Client: The site centres on a tryptophan in one of the target's strands. What are we working with?

Consultant: The target is a DUF3757 domain-containing protein from Legionella, and the binder is a 70-residue minibinder. All structures and binding effects here are computed estimates, with no experiment behind them.

Client: The target sequence, possibly a single domain, is: MNKKLSFLLLALICLSLSLYGYKPSRDYLSSLLRSVPKQLSFCPPTNLVVANQDNPQSFEIKGVHWAIDYHGWQAPEKIGFMQVLNQDNKLVCYYQWPNPKKKGTNLWMTVKLSPTVNTKIIPYGSYWSKNNQLCSAGIDACAYEIRQQ

The starting binder is: GLEEFLRQFFTEEEVEYLLELAEENPEVREILEDYEEEPEYFNPGFQILAELQHQGLIPEETFIEFERNR

Backbone model:
């Protein structure tokens, strides 16, 4: 019995079957955890959007430059993430909060990333819809890569 | 009027679509008129699209297409 057969057994129905051939799979699993790509990026966290709304032209998170669209409105201390749109090699992250003047509606703020030079935005994961153009599942689910071309 | 207001922020095609939608859907008409009446909105075009999409009043494909012009 070689260790590749152990992988086949795992692929079938590996329910508690810590096959002896899986010592490499334990090391493999550790290797996967240690080598999770560090190139995944996300829309800015809500607290950082609020903190930077007075510097709308640019702010940086982990080497990625974002611009807040000017809207004439001050975001409150707590805002929500709504969605991110990926279109024409640009990302637009939408944030929302209740409109204090009109019940039942919201105010929105956007934060945009337009990569420069020879880079491309590649949505990552299964939460993107509409041909990888829209993601509403939350900041941590709406991942992307910035890939050099 | 509403048409003149929308033409400030939307293309002719977009304005025609929004006006037709407002005639078919009183909820859309109320939303558009609320934005027309509120002078403190700096960029009402993007707010209108976000609200209509959030309320499920336009298809997501229409939202994506209209956002291309923003």
């Amino acid at each position: 019995m070689n260790k590749k057969l152990s992988f086949l057994l795992l692929a079938l129905i590996c329910l508690s079957l810590s096959l002896y051939g899986y010592k490499p799979s334990r090391d493999y699993l550790s290797s996967l955890l240690r080598s999770v790509p560090k190139q995944l990026s996300f829309c800015p966290p809500t607290n950082l959007v609020v903190a930077n709304q007075d510097n709308p032209q640019s702010f940086e998170i982990k080497g990625v430059h974002w611009a807040i669209d000017y809207h004439g409105w001050q975001a409150p201390e707590k805002i929500g993430f709504m969605q991110v749109l990926n279109q024409d090699n640009k990302l637009v992250c939408y944030y929302q909060w209740p409109n204090p003047k009109k019940k039942g509606t919201n105010l929105w703020m956007t934060v945009k990333l337009s990569p420069t030079v020879n880079t491309k935005i590649i949505p990552y994961g299964s939460y993107w819809s509409k041909n990888n153009q829209l993601c509403s599942a939350g900041i941590d689910a709406c991942a992307y890569e910035i890939r050099q071309q | 009027g509403l048409e003149e207001f929308l033409r400030q922020f939307f293309t002719e095609e977009e304005v025609e679509y929004l006006l037709e939608l407002a005639e078919e859907n009183p909820e859309v008409r109320e939303i558009l008129e609320d934005y027309e009446e509120e002078p403190e909105y700096f960029n009402p075009g993007f707010q209108i699209l976000a609200e209509l999409q959030h309320q499920g009043l336009i298809p997501e494909e229409t939202f994506i297409e209209f956002e291309r012009n923003r």

How do they meet?

Consultant: Binder helix 4 lies against that tryptophan, W108. Helix 5 reaches the target's L85, Y94 and K130, while helix 3 and the following loop approach its W73, K101 and K102. Each mutant is compared with the working design, the best so far. Replacements always refer to the binder.

Client: What does E51L+R68A do?

Consultant: It is predicted to weaken binding greatly, and no reliable complex emerges. In helix 4, E51 hydrogen-bonds to the target's T105 and rests against W108. In helix 5, R68 contacts target Q87 and forms a salt bridge with D88. Neither new side chain can make such polar bonds, but either replacement could be responsible.

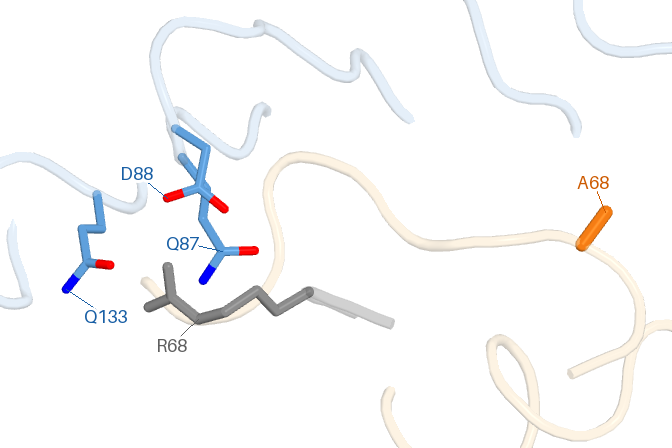
R68A overlaid on the earlier pose near target Q87, D88 and Q133, with the old side chain gray, the new one orange and target residues blue. Each close-up shows one of several predicted models, with close polar atoms joined by dashes; the text counts only contacts that most of the models share.

Client: And E40V+F42M, in the loop?

Consultant: Predicted binding is weaker. V40 still touches the target's W73 but gives up the salt bridge to K101. F42 lay against target Y70, H71 and G72, whereas methionine reaches only G72. Binder D34 also loses its salt bridge to target K102, so the loop's neighbourhood seems to loosen.

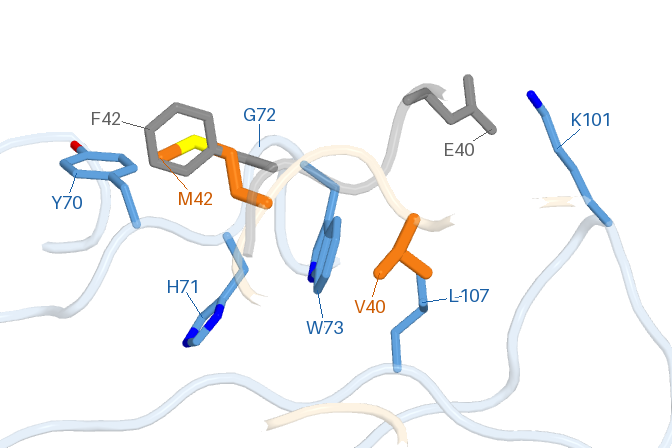
E40V+F42M near target Y70, H71, G72, W73 and K101.

Client: How does E67F fare?

Consultant: It is predicted to bind far worse, with no dependable placement. From helix 5, E67 rests on the target's L85 and hydrogen-bonds to Y94. A phenyl ring might seem a good partner for those residues, but it cannot keep that bond and may be too bulky.

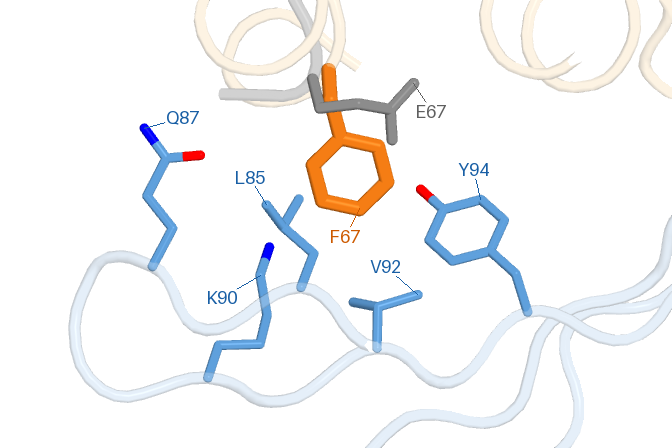
E67F beside target L85, Q87 and Y94.

Client: What about H54N?

Consultant: This replacement is predicted to be strongly deleterious, leaving the binder's position uncertain. H54, in helix 4, lies against the target's M82 and W108 and hydrogen-bonds to N106. Asparagine is polar too, but probably too small to cover the same surface.

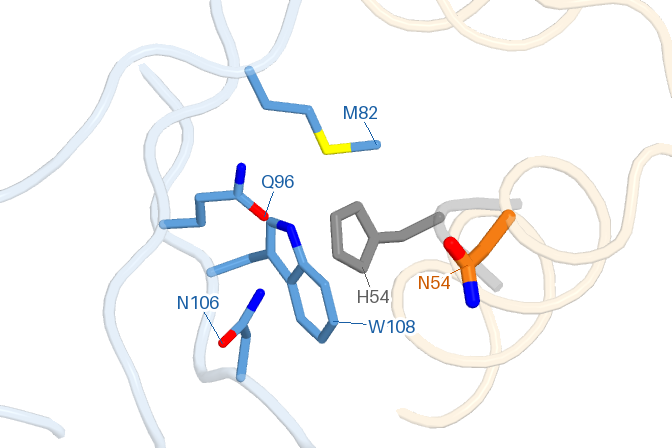
H54N overlaid on the earlier pose near target M82, N106 and W108.

Client: Take E61F+F63L, both in helix 5.

Consultant: Predicted binding is much weaker, and the complex is unresolved. E61 paired with the charge of target K130, and F63 leaned on target Y94. The mutant removes both a charge and an aromatic contact, and their effects can't be separated.

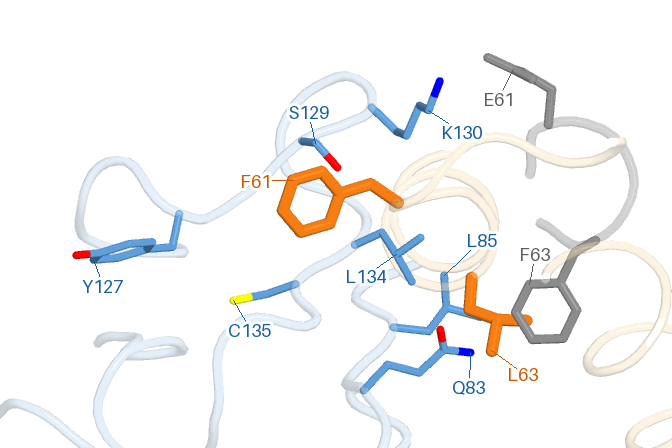
E61F+F63L overlaid on the earlier pose near target L85, K130 and L134.

Client: What happens with Y35F+E36A?

Consultant: It is predicted to strengthen binding and becomes the working design. Y35 only grazed the target's N106 and W108, and neither new residue in helix 3 makes a lasting contact. Elsewhere, binder Y41 trades its hydrogen bond with target N99 for contact with L107, and binder E51 gains a bond to the backbone of target N106. The benefit may be indirect, through how the binder settles.

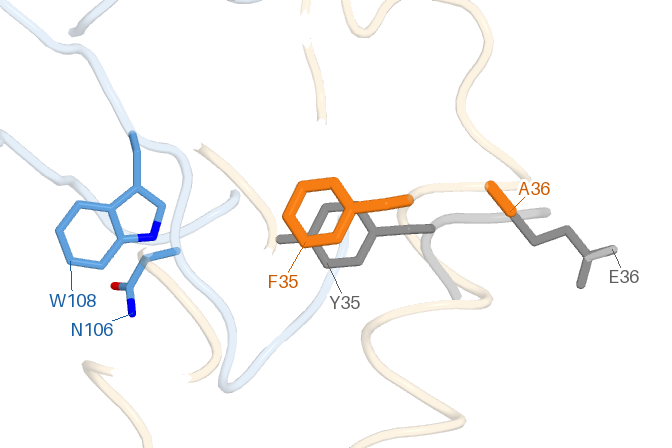
Y35F+E36A with target N106 and W108.

Client: How about H54Q?

Consultant: The mutant is predicted to bind worse. Glutamine keeps the contacts with target M82 and W108, and adds a hydrogen bond to N106 that histidine lacks in this design. However, binder F46 shifts away from W108, and binder Q47 loses its bond to the W108 backbone. The local gain may come at the cost of helix 4's overall fit.

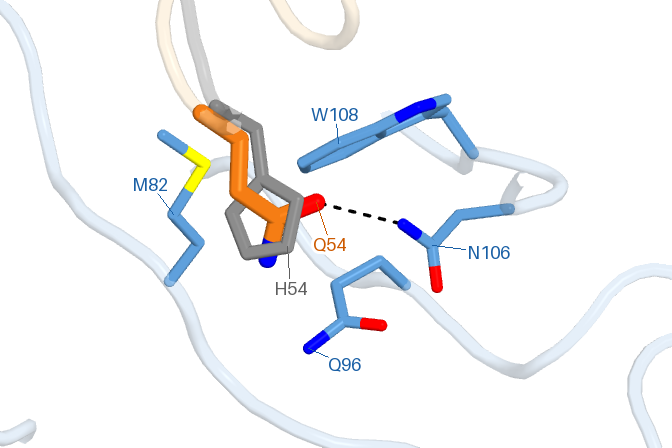
H54Q among target M82, N106 and W108.

Client: And E51R+E61N?

Consultant: That pair is predicted to weaken binding sharply, with no convincing complex. E51 now hydrogen-bonds to the target's N106 and W108, and arginine, longer and oppositely charged, is unlikely to reproduce that arrangement. N61 also forfeits the salt bridge to target K130. Either could matter.

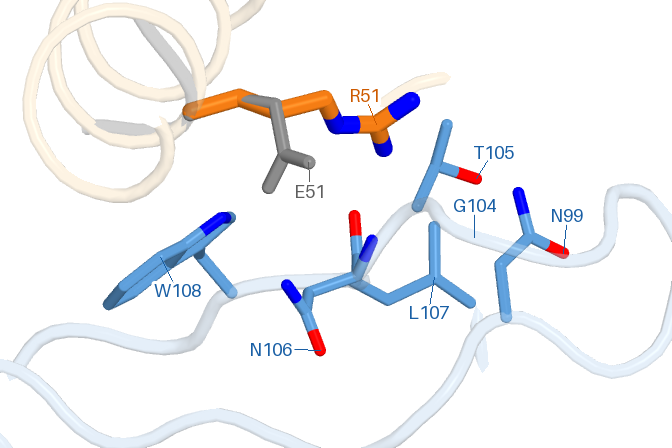
E51R overlaid on the earlier pose near target T105, N106 and W108.

Client: What does F46V do in helix 4?

Consultant: Predicted binding is stronger, so it joins the working design. Phenylalanine pressed against the target's H71, W108 and T110, while valine merely brushes H71, Y94 and T110. The contacts don't explain the gain, though a smaller side chain may let the helix sit more comfortably.

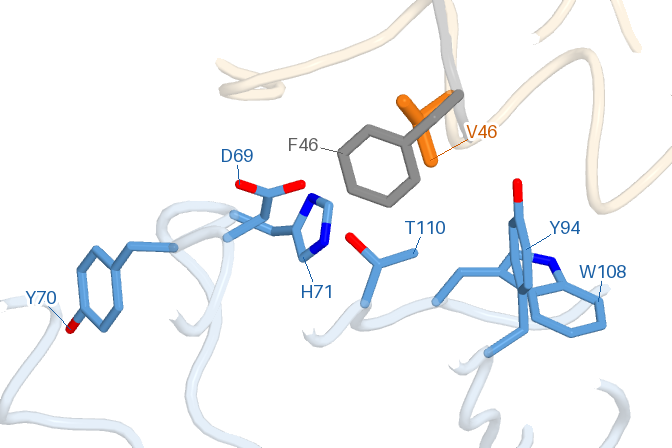
F46V near target H71, Y94, W108 and T110.

Client: What about Q47E+E67R?

Consultant: Together they are predicted to be deleterious. E47 keeps the bond to the target's W108 backbone and adds hydrogen bonds to Y70 and W73. R67 retains target L85 and Y94 and gains a salt bridge with D69. Meanwhile, binder F42 loses target H71 and binder I64 loses L85. The lost packing, or the cost of burying charge, may outweigh the new bonds.

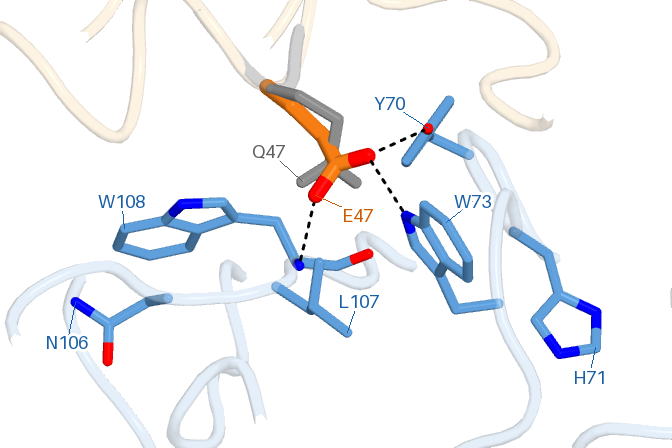
Q47E beside target Y70, W73 and W108.

Client: And if the pair is Q53E+E67R?

Consultant: It is predicted to bind much worse, with no trustworthy arrangement. Q53, in helix 4, hydrogen-bonds to the target's Q83, and glutamate swaps its neutral amide for a charge that cannot donate a hydrogen bond. The previous mutant still docked with R67, which casts suspicion on Q53E without isolating it.

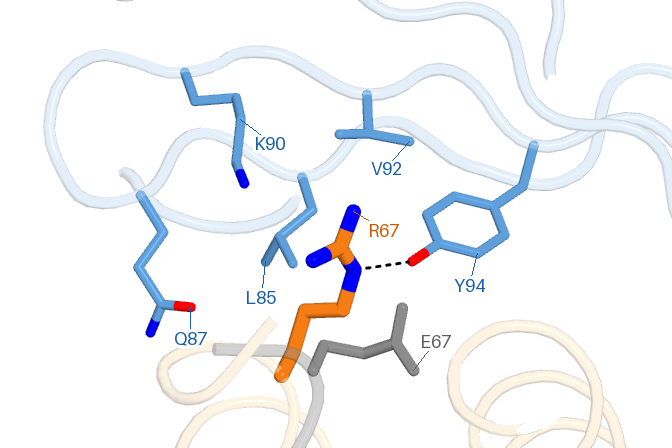
E67R near target L85, Q87 and Y94.

Client: How does A50F+E60F come out?

Consultant: Predicted binding is far weaker, and the docking is uncertain. A50, in helix 4, sits against the target's W108, where a ring may not fit. E60, in helix 5, touches target K130 and L134, and phenylalanine cannot keep its salt bridge to the lysine. Both are plausible causes.

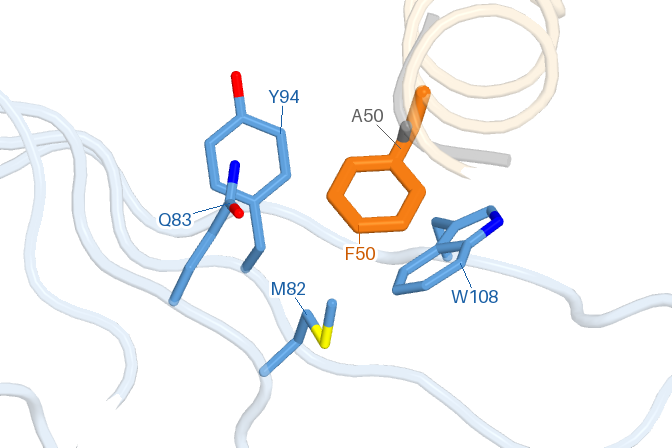
A50F near target M82, Y94 and W108.

Client: What of E60W+F63L?

Consultant: This mutant is predicted to weaken binding greatly. W60 lies on the target's S129, Q133 and L134 but abandons K130, and L63 touches target L85 instead of Y94. Binder I64 loses its backbone bond to target Q87, and binder E51 loses contacts with N106. The disturbance appears to spread beyond helix 5.

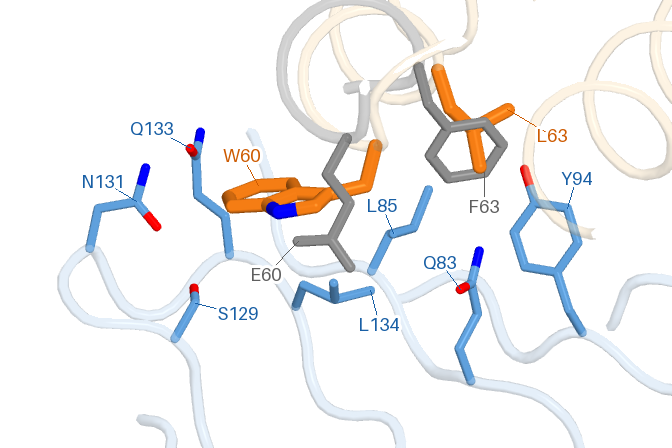
E60W+F63L near target L85, Y94, Q133 and L134.

Client: Does H54Q behave differently now that V46 is present?

Consultant: It is again predicted to bind worse. Glutamine still covers the target's M82 and W108 and bonds to N106. This time binder E51 loses a hydrogen bond and packing with N106, and binder Q55 loses its bond to the backbone of target G104. Histidine seems to leave its neighbours better placed.

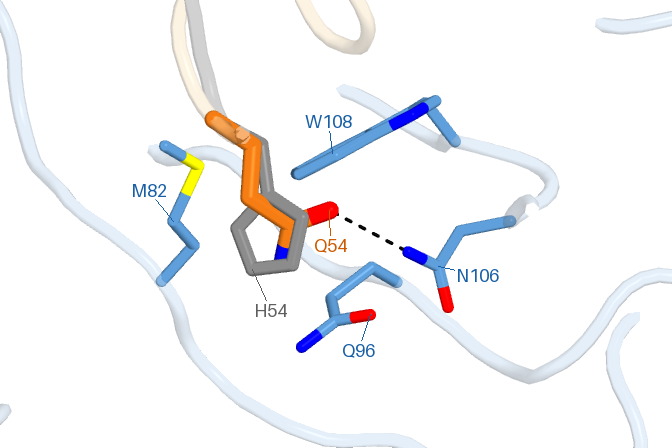
H54Q with target M82, N106 and W108.

Client: And F42S+E51L?

Consultant: These replacements are predicted to weaken binding. Serine exchanges packing on the target's Y70 and H71 for a hydrogen bond to the H71 backbone. Leucine touches W108 but loses glutamate's bonds to it and to N106. A complex is still modelled, so L51 need not prevent docking, though its own cost remains unclear.

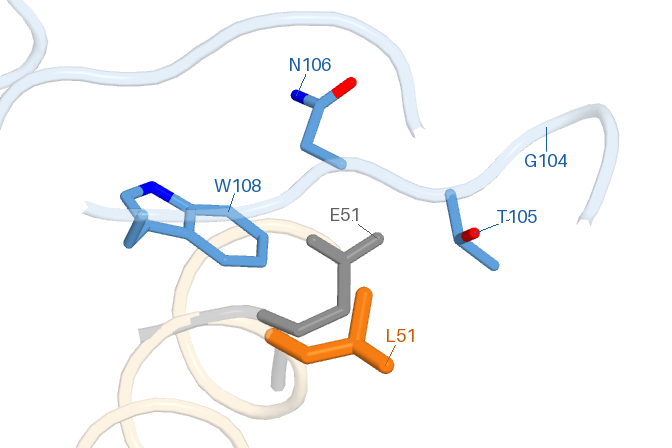
E51L near target T105, N106 and W108.

Client: What does F42P+E60D give?

Consultant: It is predicted to be beneficial, and both replacements enter the working design. Proline keeps contact with the target's Y70 and meets W73 instead of H71. Its ring suits aromatic surfaces and may stiffen the loop. D60 stays against target K130 and L134, though without the salt bridge. Neither can be credited alone.

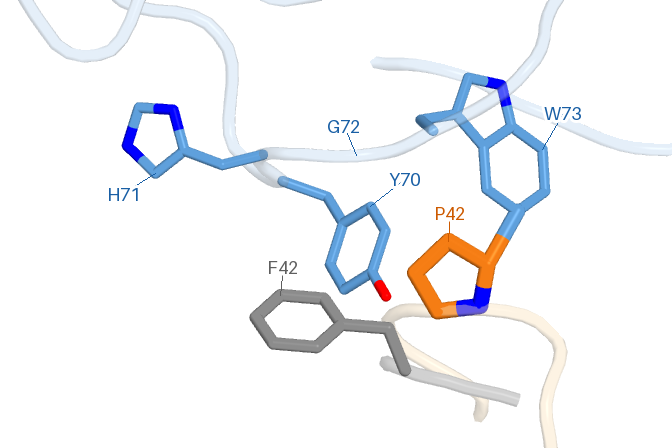
F42P beside target Y70, H71 and W73.

Client: How about E38D, in the loop?

Consultant: It is predicted to be neutral, so E38 stays. The shorter acid loses packing against the target's K101 but keeps the salt bridge, and binder E40 gains one to that lysine. Charge may matter more than length here.

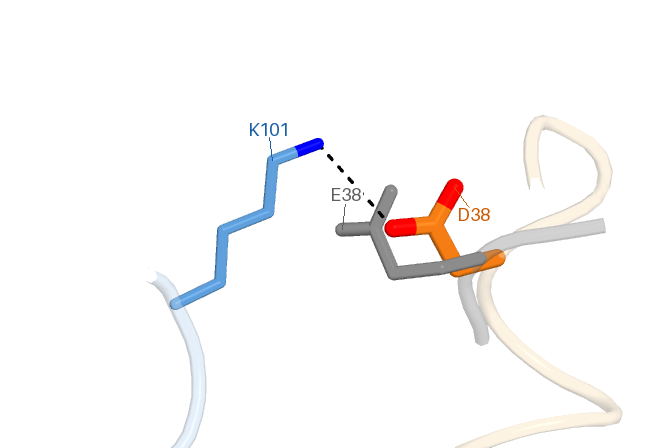
E38D with target K101.

Client: And N43G+Q53T?

Consultant: Predicted binding is weaker. Loop residue N43 only skimmed the target's D69 and Y70, and glycine just skims Y70. Threonine scarcely reaches target Q83, so the hydrogen bond from position 53 disappears. That is the clearer loss, although glycine could also make the loop too flexible.

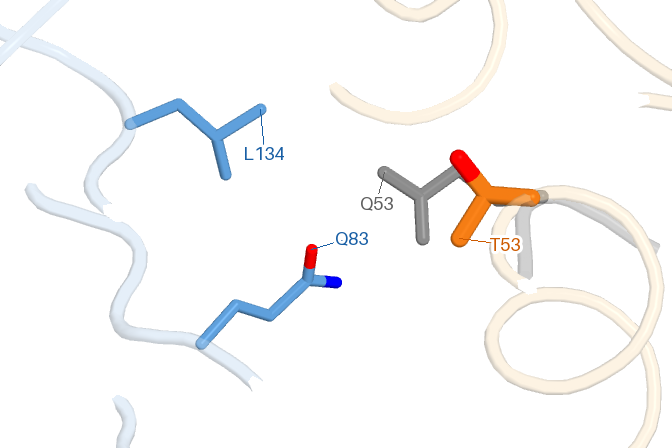
Q53T near target Q83 and L134.

Client: What does E61D do?

Consultant: Predicted binding is essentially unchanged, and E61 is kept. Aspartate preserves both the packing and the salt bridge with target K130, although binder D60 slips away from that lysine. Either acid appears to serve.

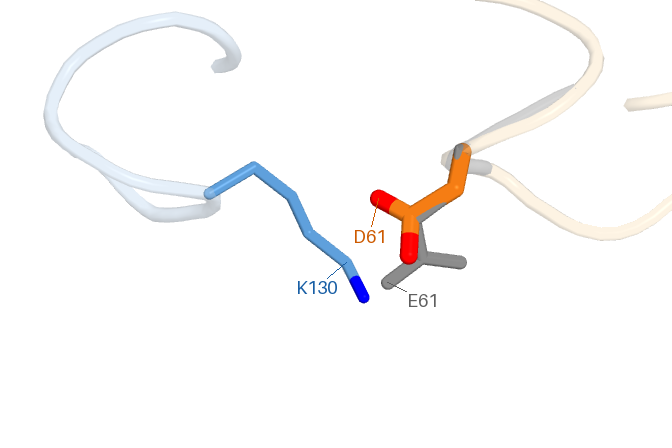
E61D with target K130.

Client: Which design comes out best overall?

Consultant: The one carrying Y35F+E36A+F42P+F46V+E60D. It is predicted to bind far better than the start, with a confidently modelled interface. Its sequence is: GLEEFLRQFFTEEEVEYLLELAEENPEVREILEDFAEEPEYPNPGVQILAELQHQGLIPDETFIEFERNR

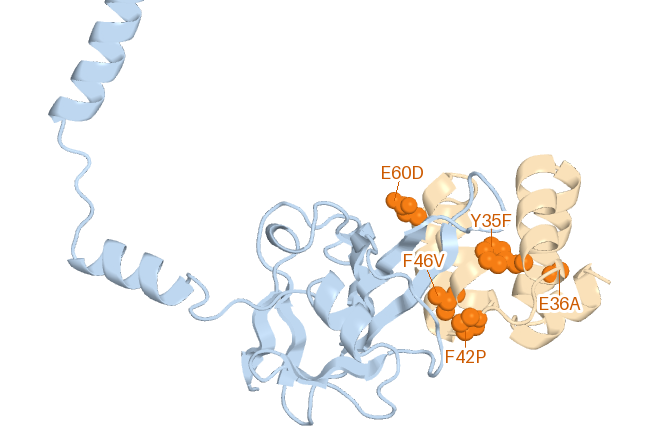
The final complex, with the target pale blue, the binder pale orange and side chains that differ from the start as orange spheres.

Client: So what does this target want from a binder?

Consultant: The predictions favor a close fit of helix 4 around the target's W108, made by binder Q47, a small A50, a hydrogen-bonding E51 and H54. Histidine at 54 outperforms both amides tried, and valine outperforms phenylalanine at 46. Binder Q53 supplies a neutral amide long enough to reach target Q83.

In helix 5, they favor an aromatic F63 and a hydrogen-bonding E67 against target Y94, with binder I64 on target L85 and binder R68 opposite target D88. Binder acids suit the target's lysines: 34 and 37 face K102, 38 faces K101, and 60 and 61 face K130. Either acid works at 38 and 61. In the loop, binder Y41 and P42 offer rings to target W73.

They argue against a bulky aromatic at 67, and probably at 50, 60 and 61, and against giving up the polar bonds of 51, 53 and 68, though evidence beyond position 67 comes from paired replacements. An extra hydrogen bond is no assurance of stronger predicted binding when neighbouring contacts are lost.